# Swapping side chains in a minibinder against ribosomal RNA large subunit methyltransferase H

The target was ribosomal RNA large subunit methyltransferase H from Verrucomicrobiota.

Target sequence: MKWLVLTVGKPALPYAKAGRDEYLRRIALYAKINHEAIKASDRTRESAELLERSRNSFRLVLDEKGRAFTSREFARFVDSLQLGARPVTVIVGGADGHDEALTRAADTTWSLAPLTLQHELALVVALEQIYRAHTIIAGHPYHRD

Starting binder: SEEEEEEKRDYEFAIEILQPAEAAFIEEYREKIRENGEVSEEAREQFRENIESVRRLIENLRREMEEEFGNQ

Modelled complex:
Amino acid sequence: MKWLVLTVGKPALPYAKAGRDEYLRRIALYAKINHEAIKASDRTRESAELLERSRNSFRLVLDEKGRAFTSREFARFVDSLQLGARPVTVIVGGADGHDEALTRAADTTWSLAPLTLQHELALVVALEQIYRAHTIIAGHPYHRD
Amino acid sequence: SEEEEEEKRDYEFAIEILQPAEAAFIEEYREKIRENGEVSEEAREQFRENIESVRRLIENLRREMEEEFGNQ
């Protein structure tokens, strides 16, 4: 399975850099994963570049109004994506959120929490959830439910 | 057991990663005040939301740990 995580900008805060680096390392034990950042600009330009870089992949777009999963539901969802041939691209929007073009192009919209998350925090939380899903799939129960 | 210790460590690590986020948001907010002398009501509300969200995430992780390992 191949993951690409796309963000607008790189994490600037030390906690987010550390969290990203460590969860990327941990996920790499289970799957191929890369993080790429686009340059911050206006929402329309950001969306166009995010769409271009996620071409030919399953687009999992973070959206607070998106689909909420329990950890087990998300693990089953990820497991089902492993059966497909497409890489999975997680799209984390900029500070101003996504425009409608991204949500329309999403294969699935994904809600991390019932709250708006700061974009660097959203990156770390998304990576932790991906890691947790892989531990559940592998039979190493990170989450008991 | 080894599996239980590994699982507990994963929760502890998630909390350790997120704990500095509150301080980071506070410092970012303070820097905006230093640069501009004040902040908009919009920026103040965003700051409160950022603090609330990270506190809730950590609280949820601690609750999950307690449910799983609370008598150990």

Every structure and binding outcome here is a computational estimate, and none was measured.

## Around the target's Arg26 and Thr116

Predicted binding verdict for the first mutant, p.Asp10Asn + p.Phe13Tyr + p.Arg56Gln: greatly worsened, with no reliable bound model. In the starting binder, Asp10 had formed a salt bridge with target Arg26 and a hydrogen bond to Tyr131. Binder Phe13 had rested against target Glu22, Tyr23 and Arg26, and binder Arg56 against target Leu115. Neutralizing Asp10 was a plausible cause, but the swaps could not be separated.

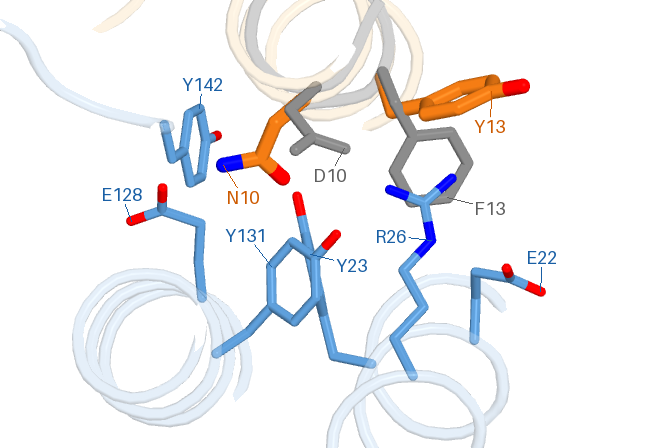
Binder p.Asp10Asn + p.Phe13Tyr overlaid on the starting pose near target Arg26 and Tyr131, with old side chains gray, new ones orange and target residues blue. In every panel, a dashed line is a polar contact in that particular model; only those that persist from model to model count as bonds in the text.

Predicted affinity following p.Glu49Asn turned out higher. Glu49, on the binder's second helix, had only grazed target Thr116, whereas Asn49 hydrogen-bonded to its backbone. The shorter, neutral amide probably suited that loop because it can donate a hydrogen bond as well as accept one. This mutant became the parent, the design on which further swaps were made.

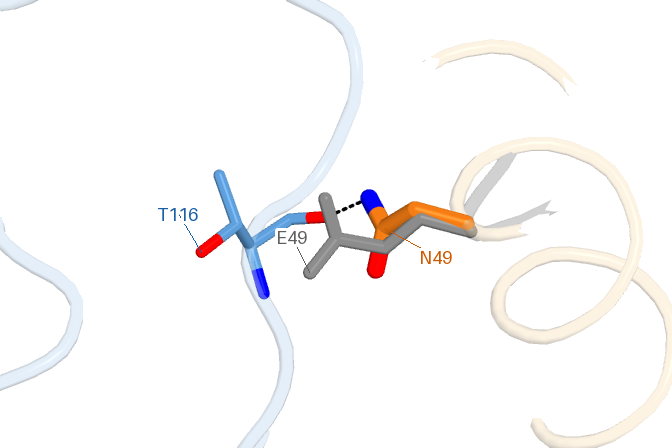
Binder p.Glu49Asn beside target Thr116.

## Along the binder's first helix

So, p.Phe13Trp + p.Ile17Val + p.Glu64Arg versus the parent: the mutant was predicted to bind more weakly and was dropped. Binder Trp13 lost the contact Phe13 had with target Tyr23, although binder Val17 picked it up. On the second helix, Arg64 replaced a salt bridge to target Arg132 with two positive charges side by side, which looked like the clearest liability.

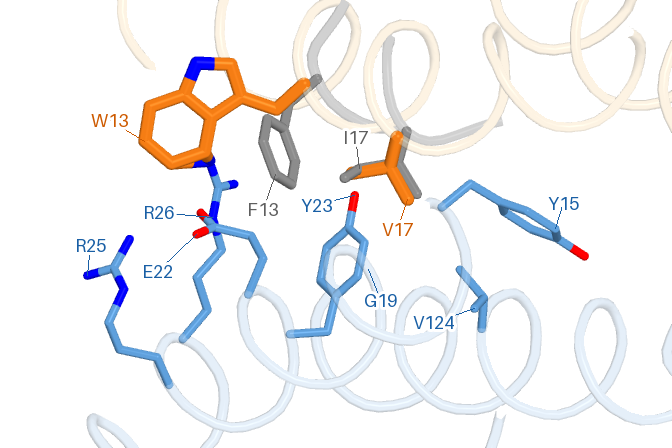
Binder p.Phe13Trp + p.Ile17Val with target Gly19, Glu22, Tyr23 and Arg26.

The computed verdict on p.Glu3His + p.Ala21Ser + p.Ala24Ile was a severe worsening, so the parent stayed. Binder His3 brushed the target around His140, and Ser21 kept the contact with target Tyr15. Binder Ile24 reached both Leu13 and Tyr15 of the target, while binder Pro20 lost Tyr15. Extra bulk may have shifted the helix, but contacts were also gained elsewhere, and the size of the drop was not explained.

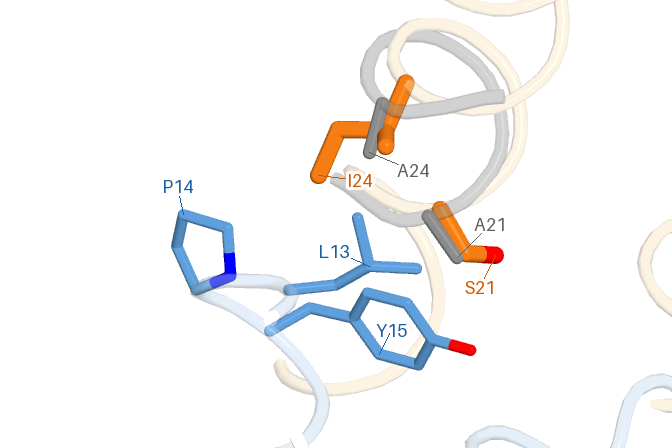
Binder p.Ala21Ser + p.Ala24Ile near target Leu13, Pro14 and Tyr15.

After p.Glu28Ser, modelled affinity came out essentially unchanged. Neither glutamate nor serine made a lasting target contact from this first-helix position, so the charge apparently mattered little. The swap was not kept.

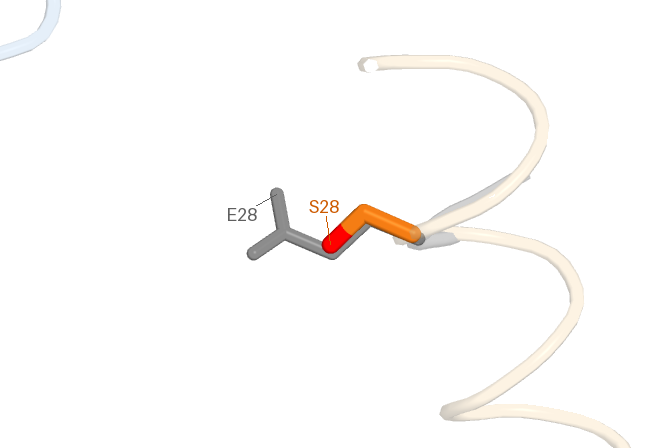
Binder p.Glu28Ser, with no target residue close enough to draw.

Set against the parent, p.Phe25Leu was predicted to bind far more weakly and was discarded. Binder Phe25 had spanned target Leu13 and Gln118, but the smaller leucine reached only Gln118. Binder Asn49 also lost its hydrogen bond, and new contacts from binder Asn50 and Val54 did not compensate. This single swap suggested that the site needed the ring's reach as well as its hydrophobicity.

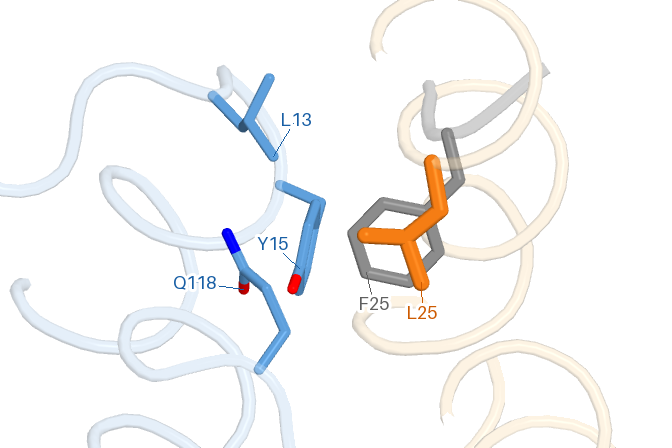
Binder p.Phe25Leu among target Leu13, Tyr15 and Gln118.

For p.Phe13Trp + p.Pro20Arg + p.Ala21Leu, the predicted verdict was much worse binding, and the mutant was dropped. No dependable complex emerged. Binder Pro20 and Ala21 had both sat against target Tyr15, and Phe13 against the helix bearing target Tyr23. Every swap added bulk, so crowding was a reasonable guess, though no one position could be blamed.

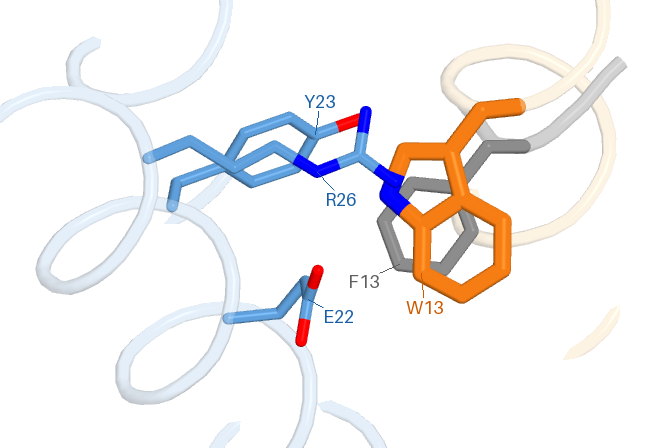
Binder p.Phe13Trp next to target Glu22, Tyr23 and Arg26.

Computed affinity following p.Phe25Tyr turned out far lower, leaving the parent in place. Binder Tyr25 still touched target Leu13 and even hydrogen-bonded to target Tyr15 and Gln118. However, binder Pro20 came away from target Tyr15, and binder Ser53 from target Leu115. Accommodating the hydroxyl may have displaced both helices. Together with the leucine result, this suggested a close fit to phenylalanine's size and shape.

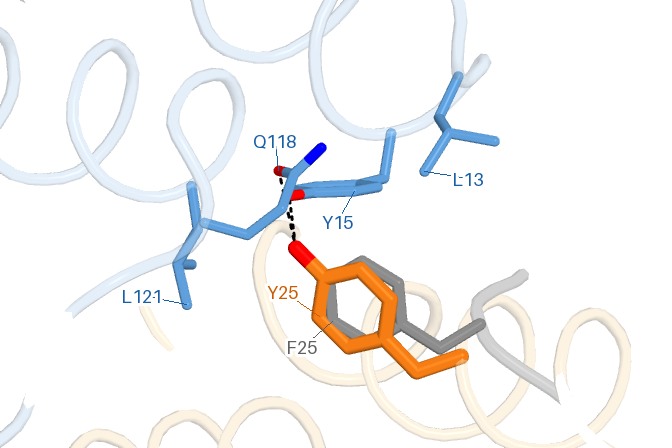
Binder p.Phe25Tyr with target Leu13, Tyr15, Gln118 and Leu121.

## Near the target's Leu121 and Arg132

Compared with the parent, p.Leu18Asp + p.Asn50Asp + p.Leu57Lys was expected to bind much more weakly and was rejected. It could not be placed on the target with confidence. Binder Leu18 had lightly touched target Leu121 and Val124, Leu57 had leaned on target Leu121, and Asn50 on target Gln118. Charges are costly to bury, so introducing them around this nonpolar patch probably disrupted the interface or the binder's own helix packing.

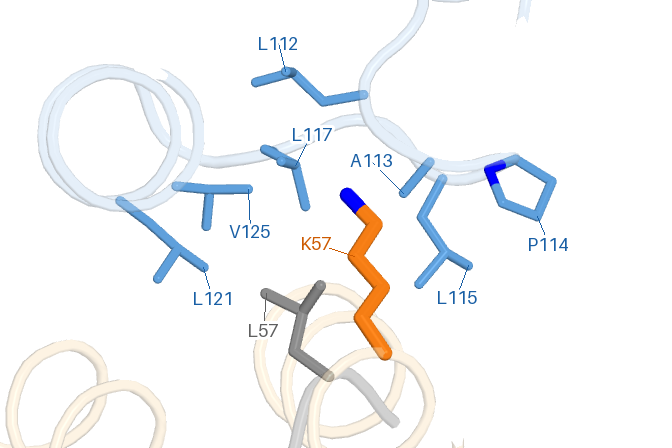
Binder p.Leu57Lys overlaid on the parent's pose near target Leu115, Leu117, Leu121 and Val125.

The modelled verdict for p.Tyr11Asp in the binder: sharply worsened, and not retained. Tyr11, on the first helix, had only skimmed target Arg132. Aspartate might seem a natural partner for arginine, yet no trustworthy bound structure resulted. The slight original contact did not explain this; perhaps a short, charged side chain supported the helix poorly.

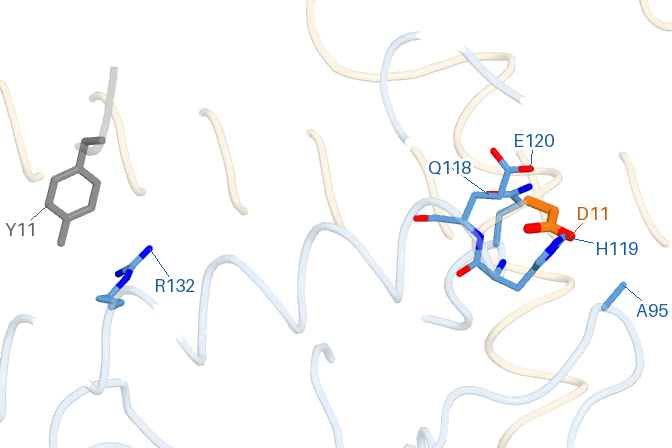
Binder p.Tyr11Asp overlaid on the parent's pose, with target residues including Arg132.

With p.Tyr11Arg + p.Ile17Leu + p.Glu64Asp, predicted affinity ended up much lower, and the parent stood. Binder Arg11 brought a positive charge close to target Arg132, while the shorter Asp64 lost the salt bridge to it. Binder Leu17 spread from target Gly19 onto Tyr15, Ala18 and Val124. The poorer electrostatics around Arg132 may have outweighed that extra packing.

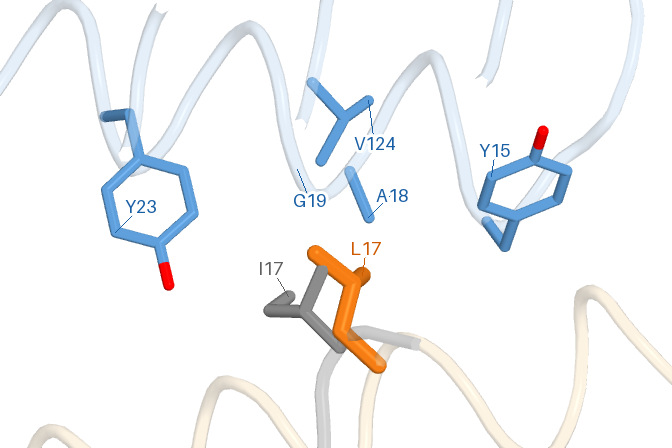
Binder p.Ile17Leu among target Tyr15, Ala18, Gly19, Tyr23 and Val124.

So, p.Tyr11Leu + p.Phe13Leu + p.Pro20Gln versus the parent: the mutant was predicted to bind tighter and became the new parent. The new side chains touched the target only lightly: Leu11 at its Arg132, Leu13 at its Glu22, Tyr23 and Arg26, and Gln20 at its Tyr15.

Other residues shifted, with binder Ala14 meeting target Glu128, Ile17 moving from target Gly19 to Tyr23, and Val54 meeting target Leu121. Binder Ala24 lost target Leu13, and Asn49 lost its hydrogen bond. Smaller side chains and the removal of a mid-helix proline may have let the binder seat better, but credit belonged to the set.

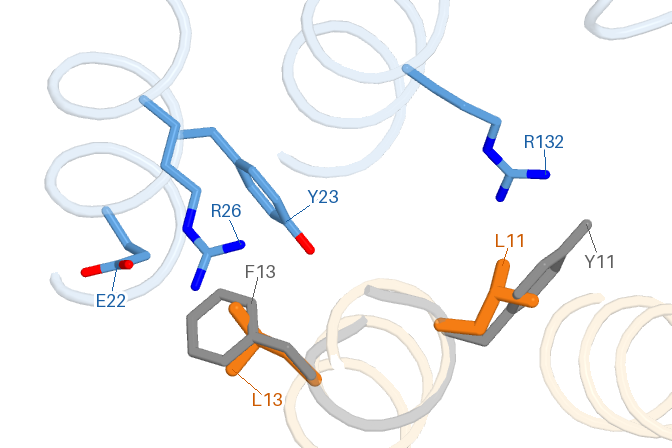
Binder p.Tyr11Leu + p.Phe13Leu near target Glu22, Tyr23, Arg26 and Arg132.

## The binder's ends and the target's His140 to Tyr142

Predicted binding verdict, p.Glu4Leu + p.Glu7Phe + p.Ala21Gly: steady, with none of the swaps kept. Binder position 4 stayed clear of the target, Phe7 lost Glu7's contact with target Tyr142, and Gly21 loosened the contact with target Tyr15. Binder Ile17 regained target Gly19. Either the lost contacts were minor or the changes offset each other.

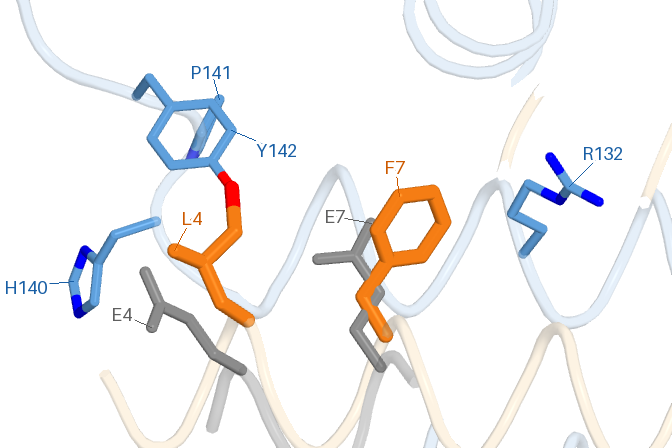
Binder p.Glu4Leu + p.Glu7Phe near target His140, Pro141 and Tyr142.

Estimated affinity following p.Glu4Leu + p.Glu7Phe + p.Leu18Lys turned out far lower, and the mutant, which gave no credible complex, was dropped. The first two swaps had just been tolerated alongside Gly21, which pointed to Lys18. Although binder Leu18 had only brushed target Leu121 and Val125, a charge probably fitted badly in those nonpolar surroundings, consistent with the earlier mutant carrying Asp18.

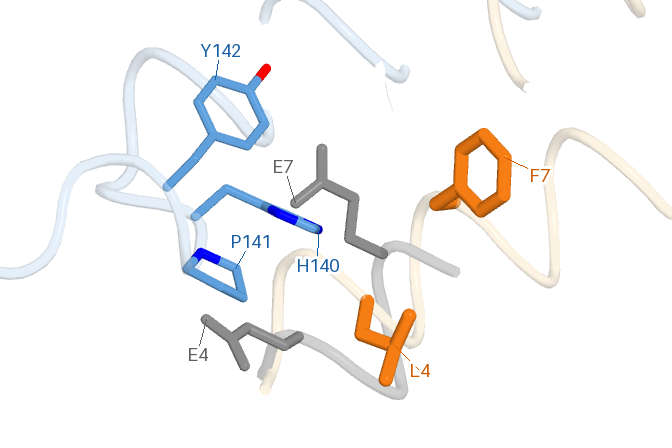
Binder p.Glu4Leu + p.Glu7Phe overlaid on the parent's pose beside target His140, Pro141 and Tyr142.

Relative to the parent, p.Glu3Leu + p.Glu6Tyr + p.Asp10Thr was predicted to bind more weakly and was set aside. Binder Leu3 kept the contact with target Pro141, and Tyr6 gained a hydrogen bond to target Tyr131. Binder Thr10, however, lost both the salt bridge to target Arg26 and aspartate's hydrogen bond to Tyr131. The new bond apparently could not replace the carboxylate's interactions.

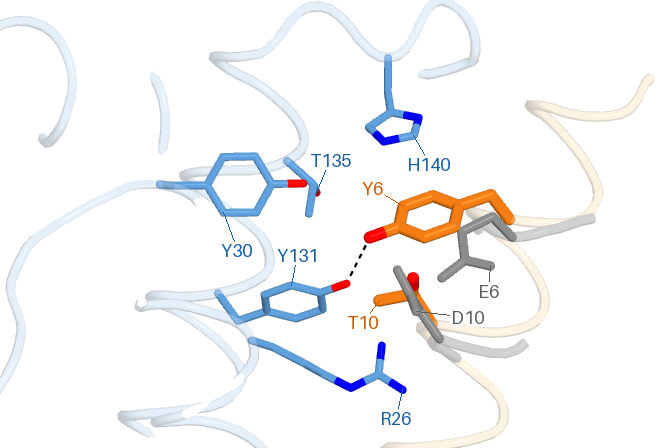
Binder p.Glu6Tyr + p.Asp10Thr with target Arg26, Tyr131 and His140.

The computed verdict on p.Glu3Ala was that binding held steady, so the parent remained. Binder Ala3 lay against target Pro141 as glutamate had, suggesting that this contact needed neither a long side chain nor a charge.

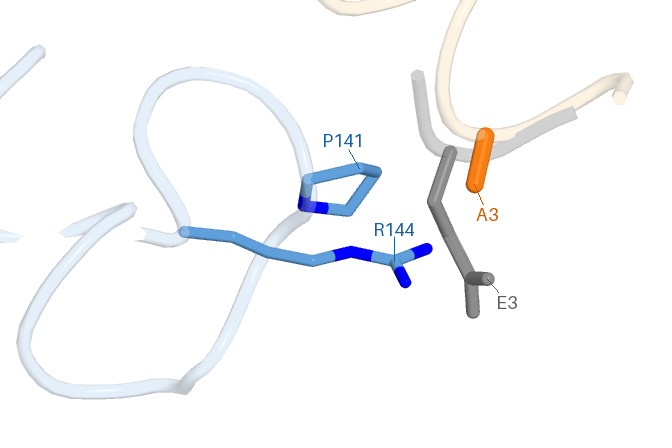
Binder p.Glu3Ala near target Pro141 and Arg144.

After p.Glu4Leu + p.Gln20Leu + p.Glu68Ile, predicted affinity was about the same, and the swaps were left behind. Binder positions 4 and 68 had no persistent target contact before or after, and Leu20 grazed target Tyr15 much as Gln20 had. The added hydrophobic groups seemed to find little to bury against.

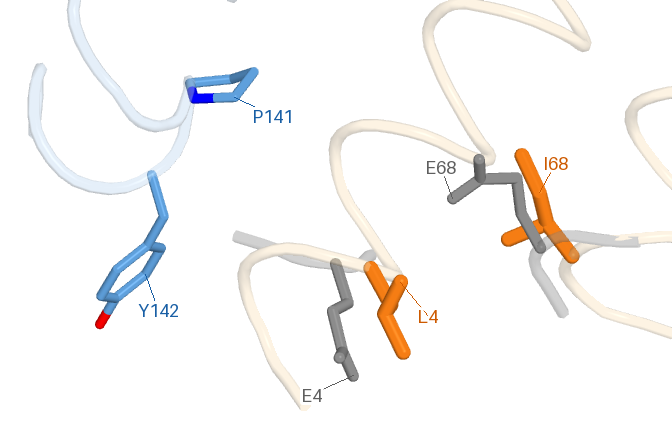
Binder p.Glu4Leu + p.Glu68Ile with target Pro141 and Tyr142.

So, p.Glu6Gln versus the parent: the two were modelled to bind about equally, and the parent stayed. Binder Glu6 had brushed target His140, whereas Gln6 brushed target Arg26 and Tyr131. Trading one marginal contact for others apparently made little difference.

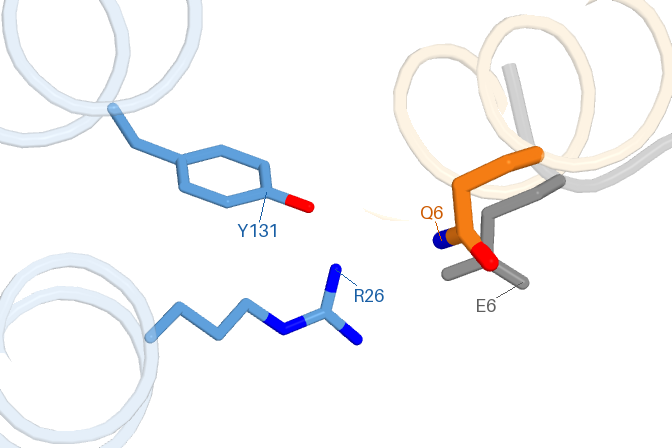
Binder p.Glu6Gln beside target Arg26 and Tyr131.

Predicted binding verdict, p.Glu7Phe alone: steady, and not adopted. This time binder Phe7 did lie against target Tyr142, as Glu7 had, while binder Ala14 lost its contact with target Glu128. An aromatic partner for Tyr142 offered no evident net advantage.

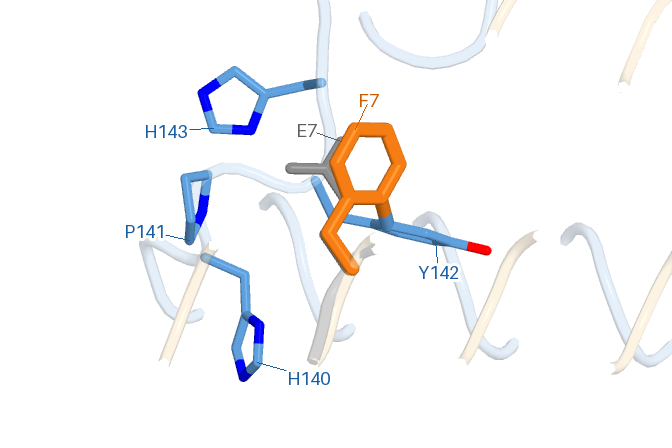
Binder p.Glu7Phe near target His140, Pro141, Tyr142 and His143.

## The interface as a whole

The best design carried p.Tyr11Leu + p.Phe13Leu + p.Pro20Gln + p.Glu49Asn. It had a confidently modelled interface and was predicted to bind better than the starting binder.

Final binder: SEEEEEEKRDLELAIEILQQAEAAFIEEYREKIRENGEVSEEAREQFRNNIESVRRLIENLRREMEEEFGNQ

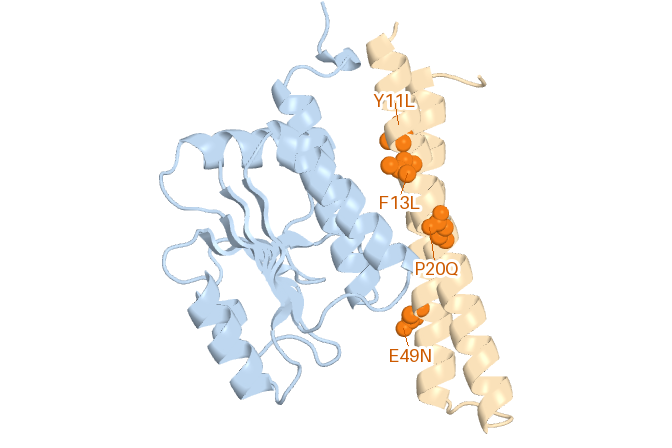
The final complex, with the target pale blue, the binder pale orange and side chains that differ from the start as orange spheres.

The predictions favored phenylalanine at binder position 25, against target Gln118 and Leu121; both leucine and tyrosine were very costly there. They also favored binder Asp10 paired with target Arg26 and Tyr131, and binder Glu64 paired with target Arg132, although those acids were only ever replaced alongside other swaps.

Between these anchors, the preferred binder was nonpolar at Leu18, Val54 and Leu57, around target Leu121, and small at Ala21 and Ala24, facing target Tyr15. Its Ala14 and Ile17 met target Glu128 and Tyr23, while its second helix lay against target Leu115 and Gln118. Binder Leu11, Leu13 and Gln20 were favored as a group. Asn49 helped when introduced, though its hydrogen bond did not persist.

The modelling argued against charges at binder positions 11, 18 and 57, positive side chains beside target Arg132, and added bulk at positions 21 and 24, mostly on evidence from combined swaps. Binder positions 3, 4, 6, 7, 28 and 68 tolerated change without any predicted gain, which made them the likeliest places to adjust other properties.